# A nanobody against a DUF393 domain-containing protein

A histidine at the end of a helix marked this site on a DUF393 domain-containing protein from Actinomycetota. Beside it lay nonpolar side chains from the helix and neighboring strands, bordered by charged residues. The binder was a 117-residue nanobody, and all of its structures and binding outcomes were computed predictions, not measurements.

Target sequence: MTSHTKTVVLLDAECTLCNKFAVFIYPRLHTDSSLQFFGLASETGVELISHLPEDLKKIDSMYLLIDGVPYVRSTAIIKCLQLMKLPYRIIGSLIYLIPKQLRDVLYDFVARKRKSIFGTTDSCIFLSFNKNGDSSTC

Starting nanobody: QVQLAESGGGLVQPGGSLRLSCSASGGIDDIEYSGWYRQAPGKQRELVASIPGIKEPRTNYADSVKGRFTISRDNVEKRVYLEMNNLKPEDTAVYYCNAFIDYEFYWGQGTQVTVSS

Co-folded model of the target and the binder:
């Protein structure tokens, strides 16, 4: 089957770590992946989140939506790695073996402190990667 | 050119039923994250029902419509439906559909639903 997986990543556009994450992933994506980034506070991001179950709307996390299936926290990171070329796809699969509770504790710590530790930016670098998101969607 | 069009609105008595339809046109792929919103006079637009992506169809409903309204999607015909039963006067509003198609949200023009004796 040659169809592309449709994937959306929602990230904090003001977070330097989030922008670096996107810059790392984008050029290393597997060719079968169709992925676009949106800011969590963007018009598209807010609207996508409004359609999610209520328990997922209140999580302080990035969101990864693969063909409509939502993933959050460390699982979202792992699934992003699995969309990438080798060797990152293998690394993502190996990290998945770590118990979810442990992975999510580390994720939540980094997420809570991300702006304190890594700073903020006025630049929405990851939207420059989008085919249709080159406009003022930050 | 993607376009959404609502139909099925009208005047109905309390306790009645209506079925709204939203059709998507323009040589499109799958419709995802489809929903129905409503806006009553003098109030803000609110989400009534949502049906997310094709592979994980956990539907969501506003508390005021749970058990009375049902959202569904026909992926072949590119249509989204809202089955409204046991309608109440407070359901009176303009109903809008939206859908996420090819990484963009599209909105319909709205259809009036009036519940009045």
């Amino acid at each position: 089957m040659t169809s592309h997986t449709k994937t959306v990543v929602l990230l904090d556009a003001e977070c330097t770590l989030c922008n670096k994450f996107a810059v790392f992933i984008y050029p290393r994506l597997h060719t079968d992946s169709s992925l676009q980034f949106f800011g969590l506070a963007s018009e598209t991001g807010v609207e996508l989140i409004s359609h999610l179950p209520e328990d997922l709307k209140k999580i302080d996390s990035m969101y990864l939506l693969i063909d409509g299936v939502p993933y959050v926290r460390s699982t979202a990171i792992i699934k992003c790695l699995q969309l990438m070329k080798l060797p990152y796809r293998i690394i993502g699969s190996l990290i998945y073996l770590i118990p979810k509770q442990l992975r999510d504790v580390l994720y939540d710590f980094v997420a809570r402190k991300r702006k304190s530790i890594f700073g903020t930016t006025d630049s929405c670098i990851f939207l420059s990667f989008n085919k249709n998101g080159d406009s003022s969607t930050c | 050119q993607v376009q959404l069009a609502e139909s099925g609105g009208g005047l109905v008595q309390p306790g009645g039923s209506l079925r709204l339809s939203c059709s998507a046109s323009g040589g499109i792929d799958d419709i995802e994250y489809s929903g129905w919103y409503r806006q009553a006079p003098g109030k803000q637009r609110e989400l009534v029902a949502s049906i997310p992506g094709i592979k994980e169809p956990r539907t969501n409903y506003a508390d005021s419509v749970k058990g009375r309204f049902t959202i569904s999607r026909d992926n072949v015909e590119k249509r989204v439906y809202l089955e409204m039963n046991n309608l109440k006067p407070e359901d009176t509003a303009v109903y809008y559909c939206n859908a996420f198609i090819d990484y963009e949200f599209y909105w319909g023009q709205g259809t009036q639903v009036t519940v009045s004796s």

Residues are numbered sequentially along each chain, without an antibody numbering scheme. In the starting model, the nanobody's Tyr33, Ser50, Asn60 and Phe105 gathered around target His51, while its Phe100 and Tyr103 reached the strands. Each mutant was made from, and compared with, the best design so far, called the template.

## CDR1, CDR2 and the target's loops

S34H, in CDR1, reduced predicted binding. The nanobody's Ser34 had only grazed target His51, and with histidine in its place the complex could not be modelled reliably. The larger ring may have been hard to accommodate, but so slight a contact did not establish a cause.

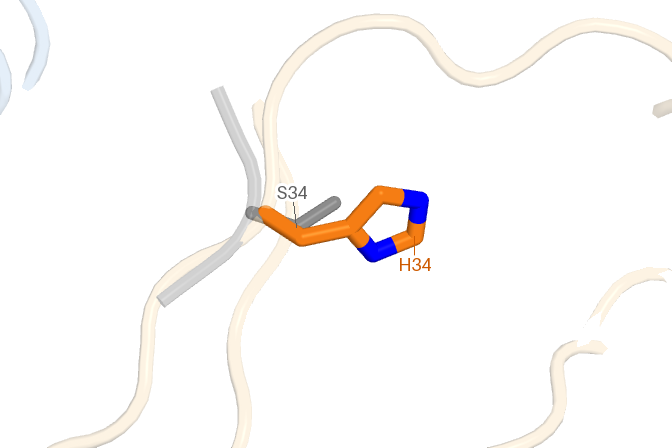
S34H laid onto the template's pose, with the old side chain gray and the new one orange; target residues, blue in the close-ups, are too distant to be drawn here. Dashes in these pictures mark polar contacts in a single prediction; the text counts only contacts that most of the models share.

K55A, in CDR2, improved predicted binding and became the template. Lys55 had rested against target Asp67 and formed a salt bridge with it, whereas alanine merely brushed Asp67 and Val69. Meanwhile, the nanobody's Tyr33 gained contact with target Leu52. An exposed salt bridge often yields little once desolvation and lost flexibility are paid for, and removing this one may have let the nanobody settle more closely.

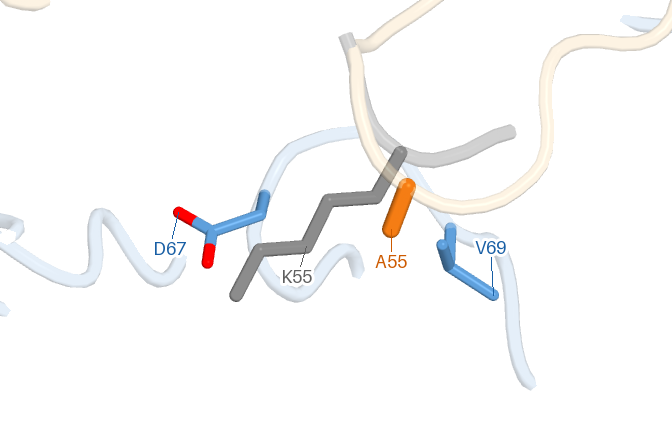
K55A with target Asp67 and Val69.

R58V, also in CDR2, ranked far worse. Arg58 had lain against target Pro53, and the valine mutant had no dependable binding pose. Arginine's long side chain may have supplied reach or supported the loop, though this modest contact did not explain the size of the loss.

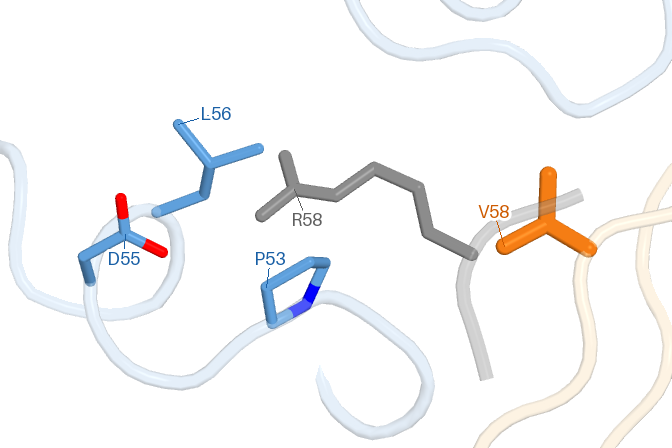
R58V with target Pro53, Asp55 and Leu56.

Y33W+G53T gave a much poorer predicted binder, with no trustworthy placement on the target. Tyr33, in CDR1, had nestled among target Leu48, His51, Leu52 and Leu65 and hydrogen-bonded to the backbone of Gly68. Gly53, in CDR2, had only skimmed target Asp67 and Gly68. Tryptophan could have crowded the first site, or threonine could have restricted the loop; the two effects were not separable.

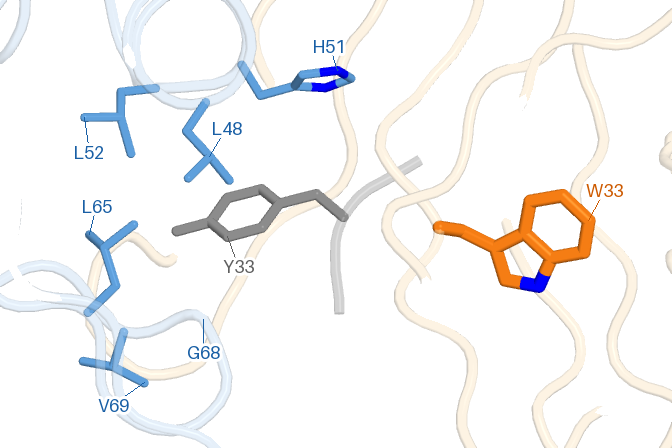
Y33W laid onto the template's pose, with target Leu48, His51, Leu52, Leu65, Gly68 and Val69.

P52Y, in CDR2, sharply reduced predicted binding. Pro52 had made only faint contact with target Gly68, and the mutant's position was uncertain. Exchanging proline for tyrosine both frees the backbone and adds bulk, either of which might have disturbed the loop in this template.

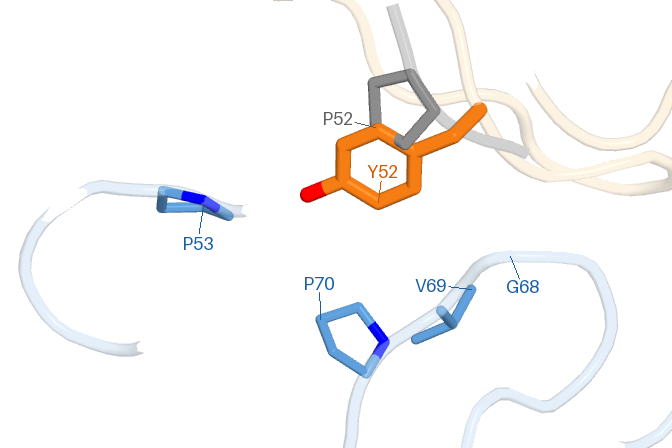
P52Y with target Pro53, Gly68, Val69 and Pro70.

## CDR3 along the strands and helix

D102S ranked much worse. Asp102 had sat at the edge of contact with target Lys6, and no reliable complex emerged with serine. A negative charge near that lysine may have mattered more than the light contact suggested, or aspartate may have helped shape CDR3.

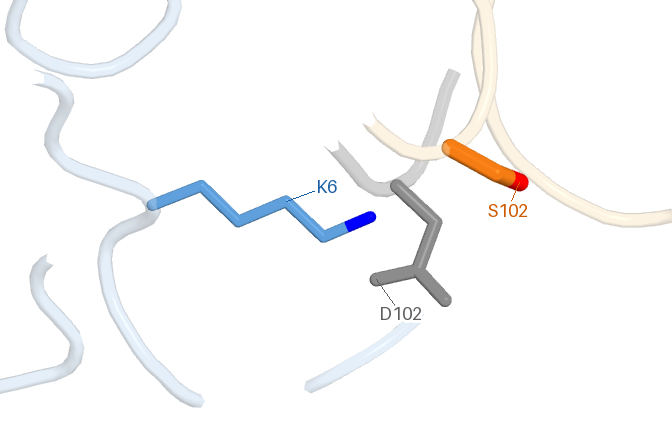
D102S with target Lys6.

F100V+Y103V was a poorer predicted binder, and its docking was uncertain. Phe100 had covered target Val8, Thr44 and Leu48. Tyr103 had stretched across target Lys6, Val8, Gln36 and Phe38, with hydrogen bonds to Thr7 and Ser34. Valine is nonpolar but much shorter than either aromatic residue, so the pair probably left this surface underfilled. Neither substitution could be blamed individually.

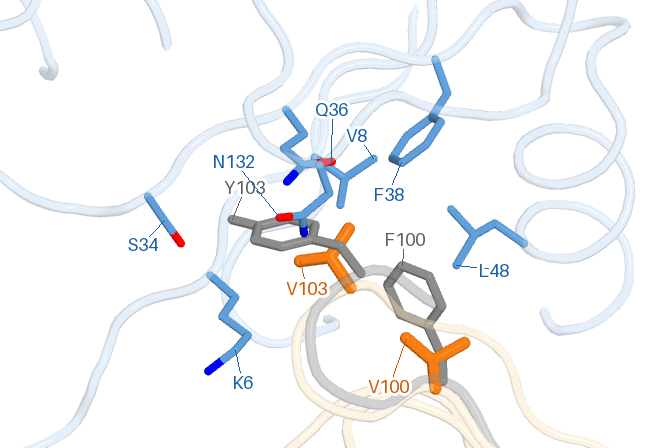
F100V+Y103V laid onto the template's pose, with target Lys6, Val8, Ser34, Gln36, Phe38 and Leu48.

With N98A+D102E, predicted binding was greatly reduced and no pose could be trusted. Asn98 had hydrogen-bonded to target Glu47 and His51, which an alanine side chain cannot do. Glutamate preserved the charge of Asp102 near target Lys6 but lengthened the side chain. Either the missing hydrogen bonds or the altered geometry could have been responsible.

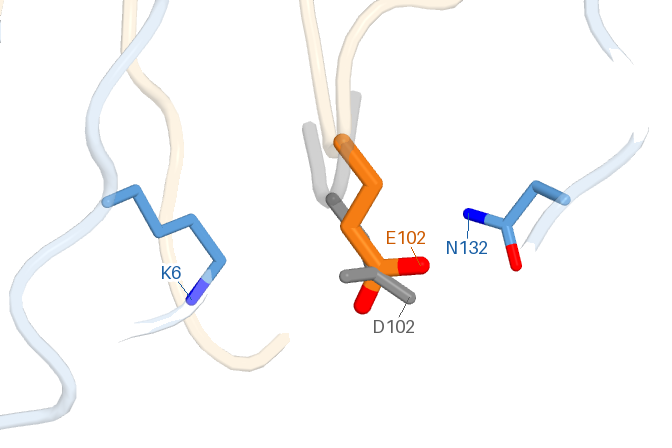
D102E laid onto the template's pose, with target Lys6 and Asn132.

## The aromatic residues around target Leu48

D29Y+Y33L, both in CDR1, ranked worse. Asp29 had formed a salt bridge with target Lys6, whereas Tyr29 found no lasting contact. Leu33 kept His51 but lost tyrosine's contacts with the target's leucines and its hydrogen bond to Gly68.

Elsewhere, the nanobody's Ile54 reached target Val69, and its Asn60 gained a hydrogen bond to the His51 backbone while its Ser50 lost one. These adjustments apparently did not make up for the combined losses in CDR1.

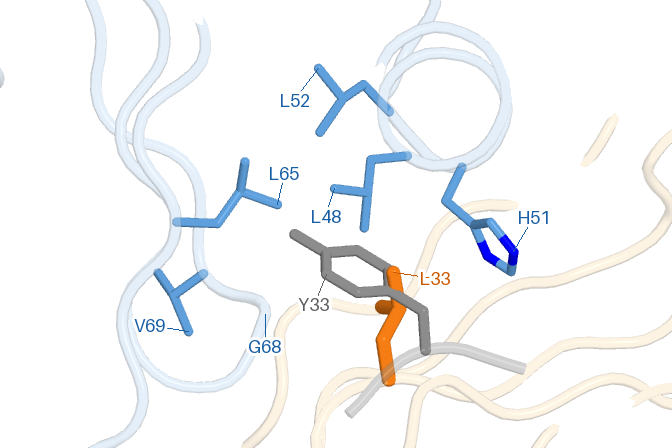
Y33L with target Leu48, His51, Leu52, Leu65, Gly68 and Val69.

Y33F made a far poorer predicted binder, without a well-defined pose. This substitution kept the ring and removed only the hydroxyl, the group that had bonded to the backbone of target Gly68. The result suggested that nonpolar packing alone was insufficient here and that the hydrogen bond helped hold the ring in place.

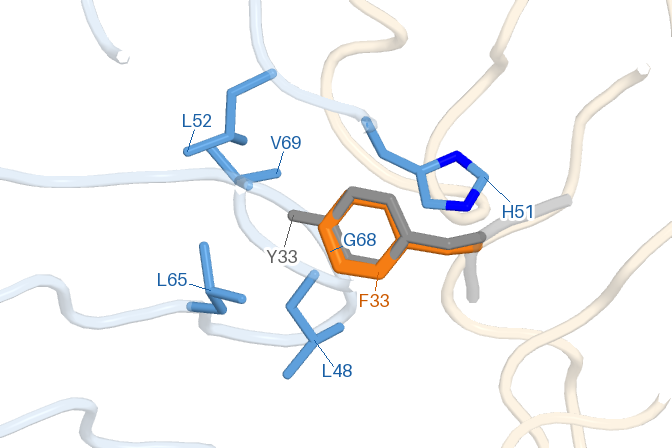
Y33F with target Leu48, His51, Leu52, Leu65, Gly68 and Val69.

F100W, in CDR3, also reduced predicted binding heavily. Phenylalanine had fitted against target Val8, Thr44 and Leu48, but the tryptophan mutant could not be placed with confidence. The space between strand and helix probably suited a single ring better than the broader indole.

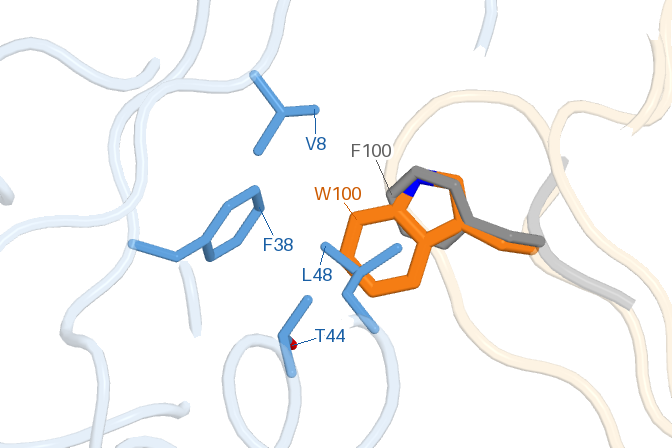
F100W laid onto the template's pose, with target Val8, Phe38, Thr44 and Leu48.

## The rim near target Lys6 and Asp67

G53N+D102N ranked far worse and yielded no convincing complex. Gly53 had been in marginal contact with target Asp67 and Gly68, as had Asp102 with Lys6. Asn102 retained aspartate's approximate shape without its charge, so the result was consistent with a role for that charge. However, adding a side chain at position 53 could also have strained CDR2.

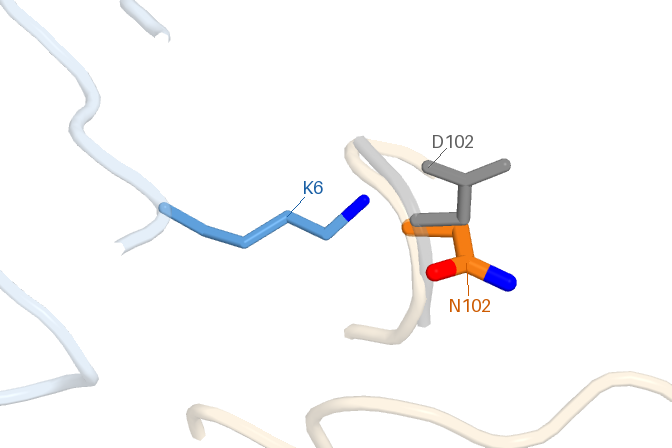
D102N with target Lys6.

E32Q+P52Y greatly improved predicted binding and became the template. Glu32, in CDR1, had held a negative charge close to target Asp67. Neutral Gln32 lay against that aspartate and hydrogen-bonded to the backbone of target Lys6. In CDR2, Tyr52 spread over target Leu52, Pro53 and Pro70, a nonpolar patch that the nanobody's proline had not reached.

The nanobody's Ile54 also came against Asp67 and formed a backbone-to-backbone hydrogen bond with it. Framework Asn60 gained a hydrogen bond to the His51 backbone, while framework Tyr37 lost one to target Glu47.

P52Y alone had ranked far worse, so its effect depended on residue 32. Relieving the repulsion from Asp67 may have allowed an approach in which the new ring could fit. E32Q was never tested alone, leaving open how much the tyrosine added.

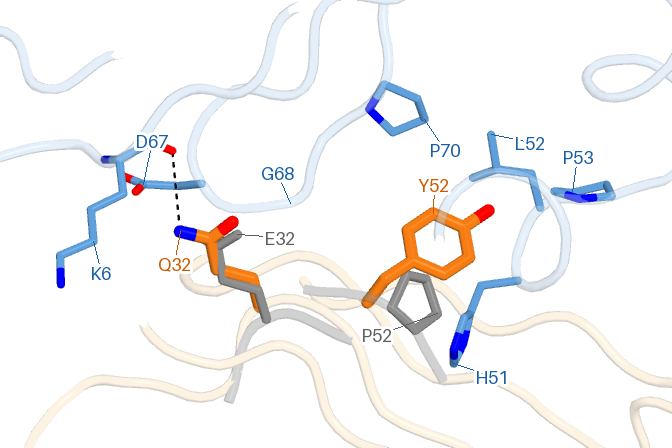
E32Q+P52Y with target Lys6, His51, Leu52, Pro53, Asp67, Gly68 and Pro70.

## The central helix and adjoining strands

Y33K was a much poorer predicted binder than the new template, and its pose was unreliable. Tyr33 had still occupied the hollow lined by target Leu48, His51, Leu52 and Leu65, bonded to Gly68. Lysine can donate hydrogen bonds, but it lacks the ring and would bring a charge among the leucines. As with the other replacements, the likely problem was a failure to match tyrosine's shape and hydroxyl together.

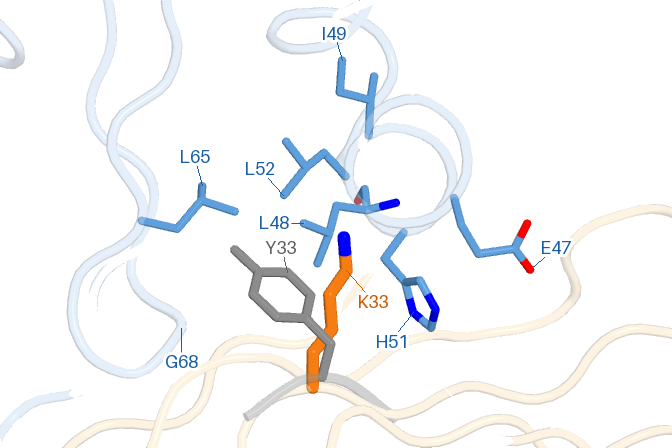
Y33K laid onto the template's pose, with target Glu47, Leu48, His51, Leu52, Leu65 and Gly68.

R58V+F105Q reduced predicted binding steeply, leaving the arrangement of the complex in doubt. Arg58 had only lightly contacted target Val69 and Pro70. Phe105, in CDR3, had lain along the target helix at Thr44, Glu47, Leu48 and His51, where polar glutamine would probably be a poor substitute. Because R58V alone had been damaging in an earlier template, the loss could not be assigned to F105Q.

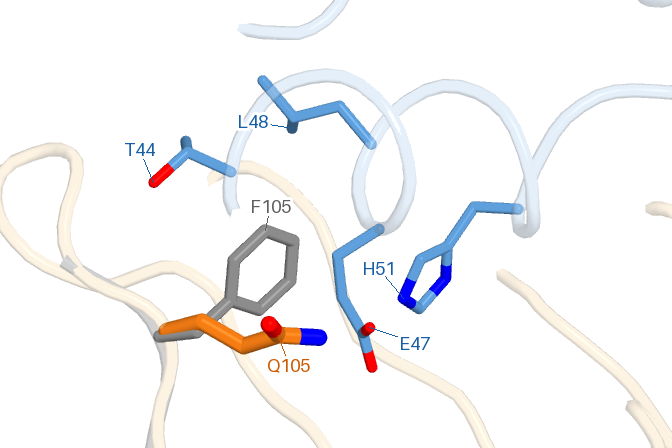
F105Q laid onto the template's pose, with target Thr44, Glu47, Leu48 and His51.

Y103F left predicted binding essentially unchanged, and the template was retained. Phenylalanine lost tyrosine's hydrogen bonds to the backbone of target Thr7 and to both the backbone and side chain of target Ser34. Its ring still covered Lys6, Val8, Gln36 and Phe38. Packing therefore seemed to be the main contribution here: the same hydroxyl removal that was so costly at position 33 was tolerated at 103.

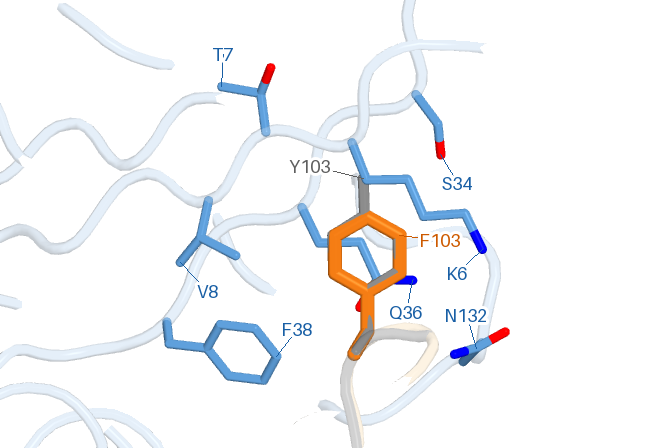
Y103F with target Lys6, Thr7, Val8, Ser34, Gln36 and Phe38.

## The interface as a whole

The best design carried E32Q+P52Y+K55A. It ranked far better than the starting nanobody, although its predicted interface was only moderately confident.

Final nanobody: QVQLAESGGGLVQPGGSLRLSCSASGGIDDIQYSGWYRQAPGKQRELVASIYGIAEPRTNYADSVKGRFTISRDNVEKRVYLEMNNLKPEDTAVYYCNAFIDYEFYWGQGTQVTVSS

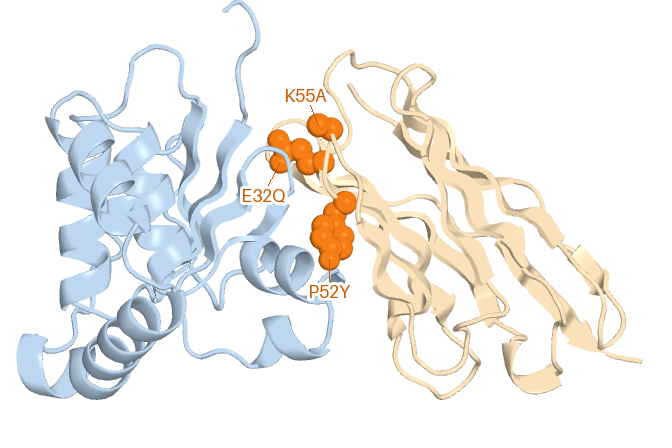
The final complex, with the target pale blue, the nanobody pale orange and the side chains changed by E32Q+P52Y+K55A as orange spheres.

The predictions favored an aromatic core with specific shapes. Nanobody position 33 called for tyrosine, with its ring among the target's leucines and its hydroxyl at the Gly68 backbone. Position 100 suited phenylalanine between target Val8 and Leu48, while 103 accepted either tyrosine or phenylalanine across the strands. Phe105 covered the helix, and the nanobody's Ser50, Asn60 and Asn98 hydrogen-bonded to target His51, though none of these was tested individually.

At the rim, the predictions favored neutral Gln32 near target Asp67, paired with Tyr52 over the target's prolines, and alanine over lysine at nanobody position 55. They also supported keeping Asp102, which, like Asp29, formed a salt bridge with target Lys6 in the final model.

The changes to avoid, by these predictions, were any tested replacement of Tyr33, tryptophan at 100, and Tyr52 alongside Glu32. The nanobody's Ser34, Arg58 and Asp102 also warranted caution, since substituting each reduced predicted binding even when its contacts had looked minor.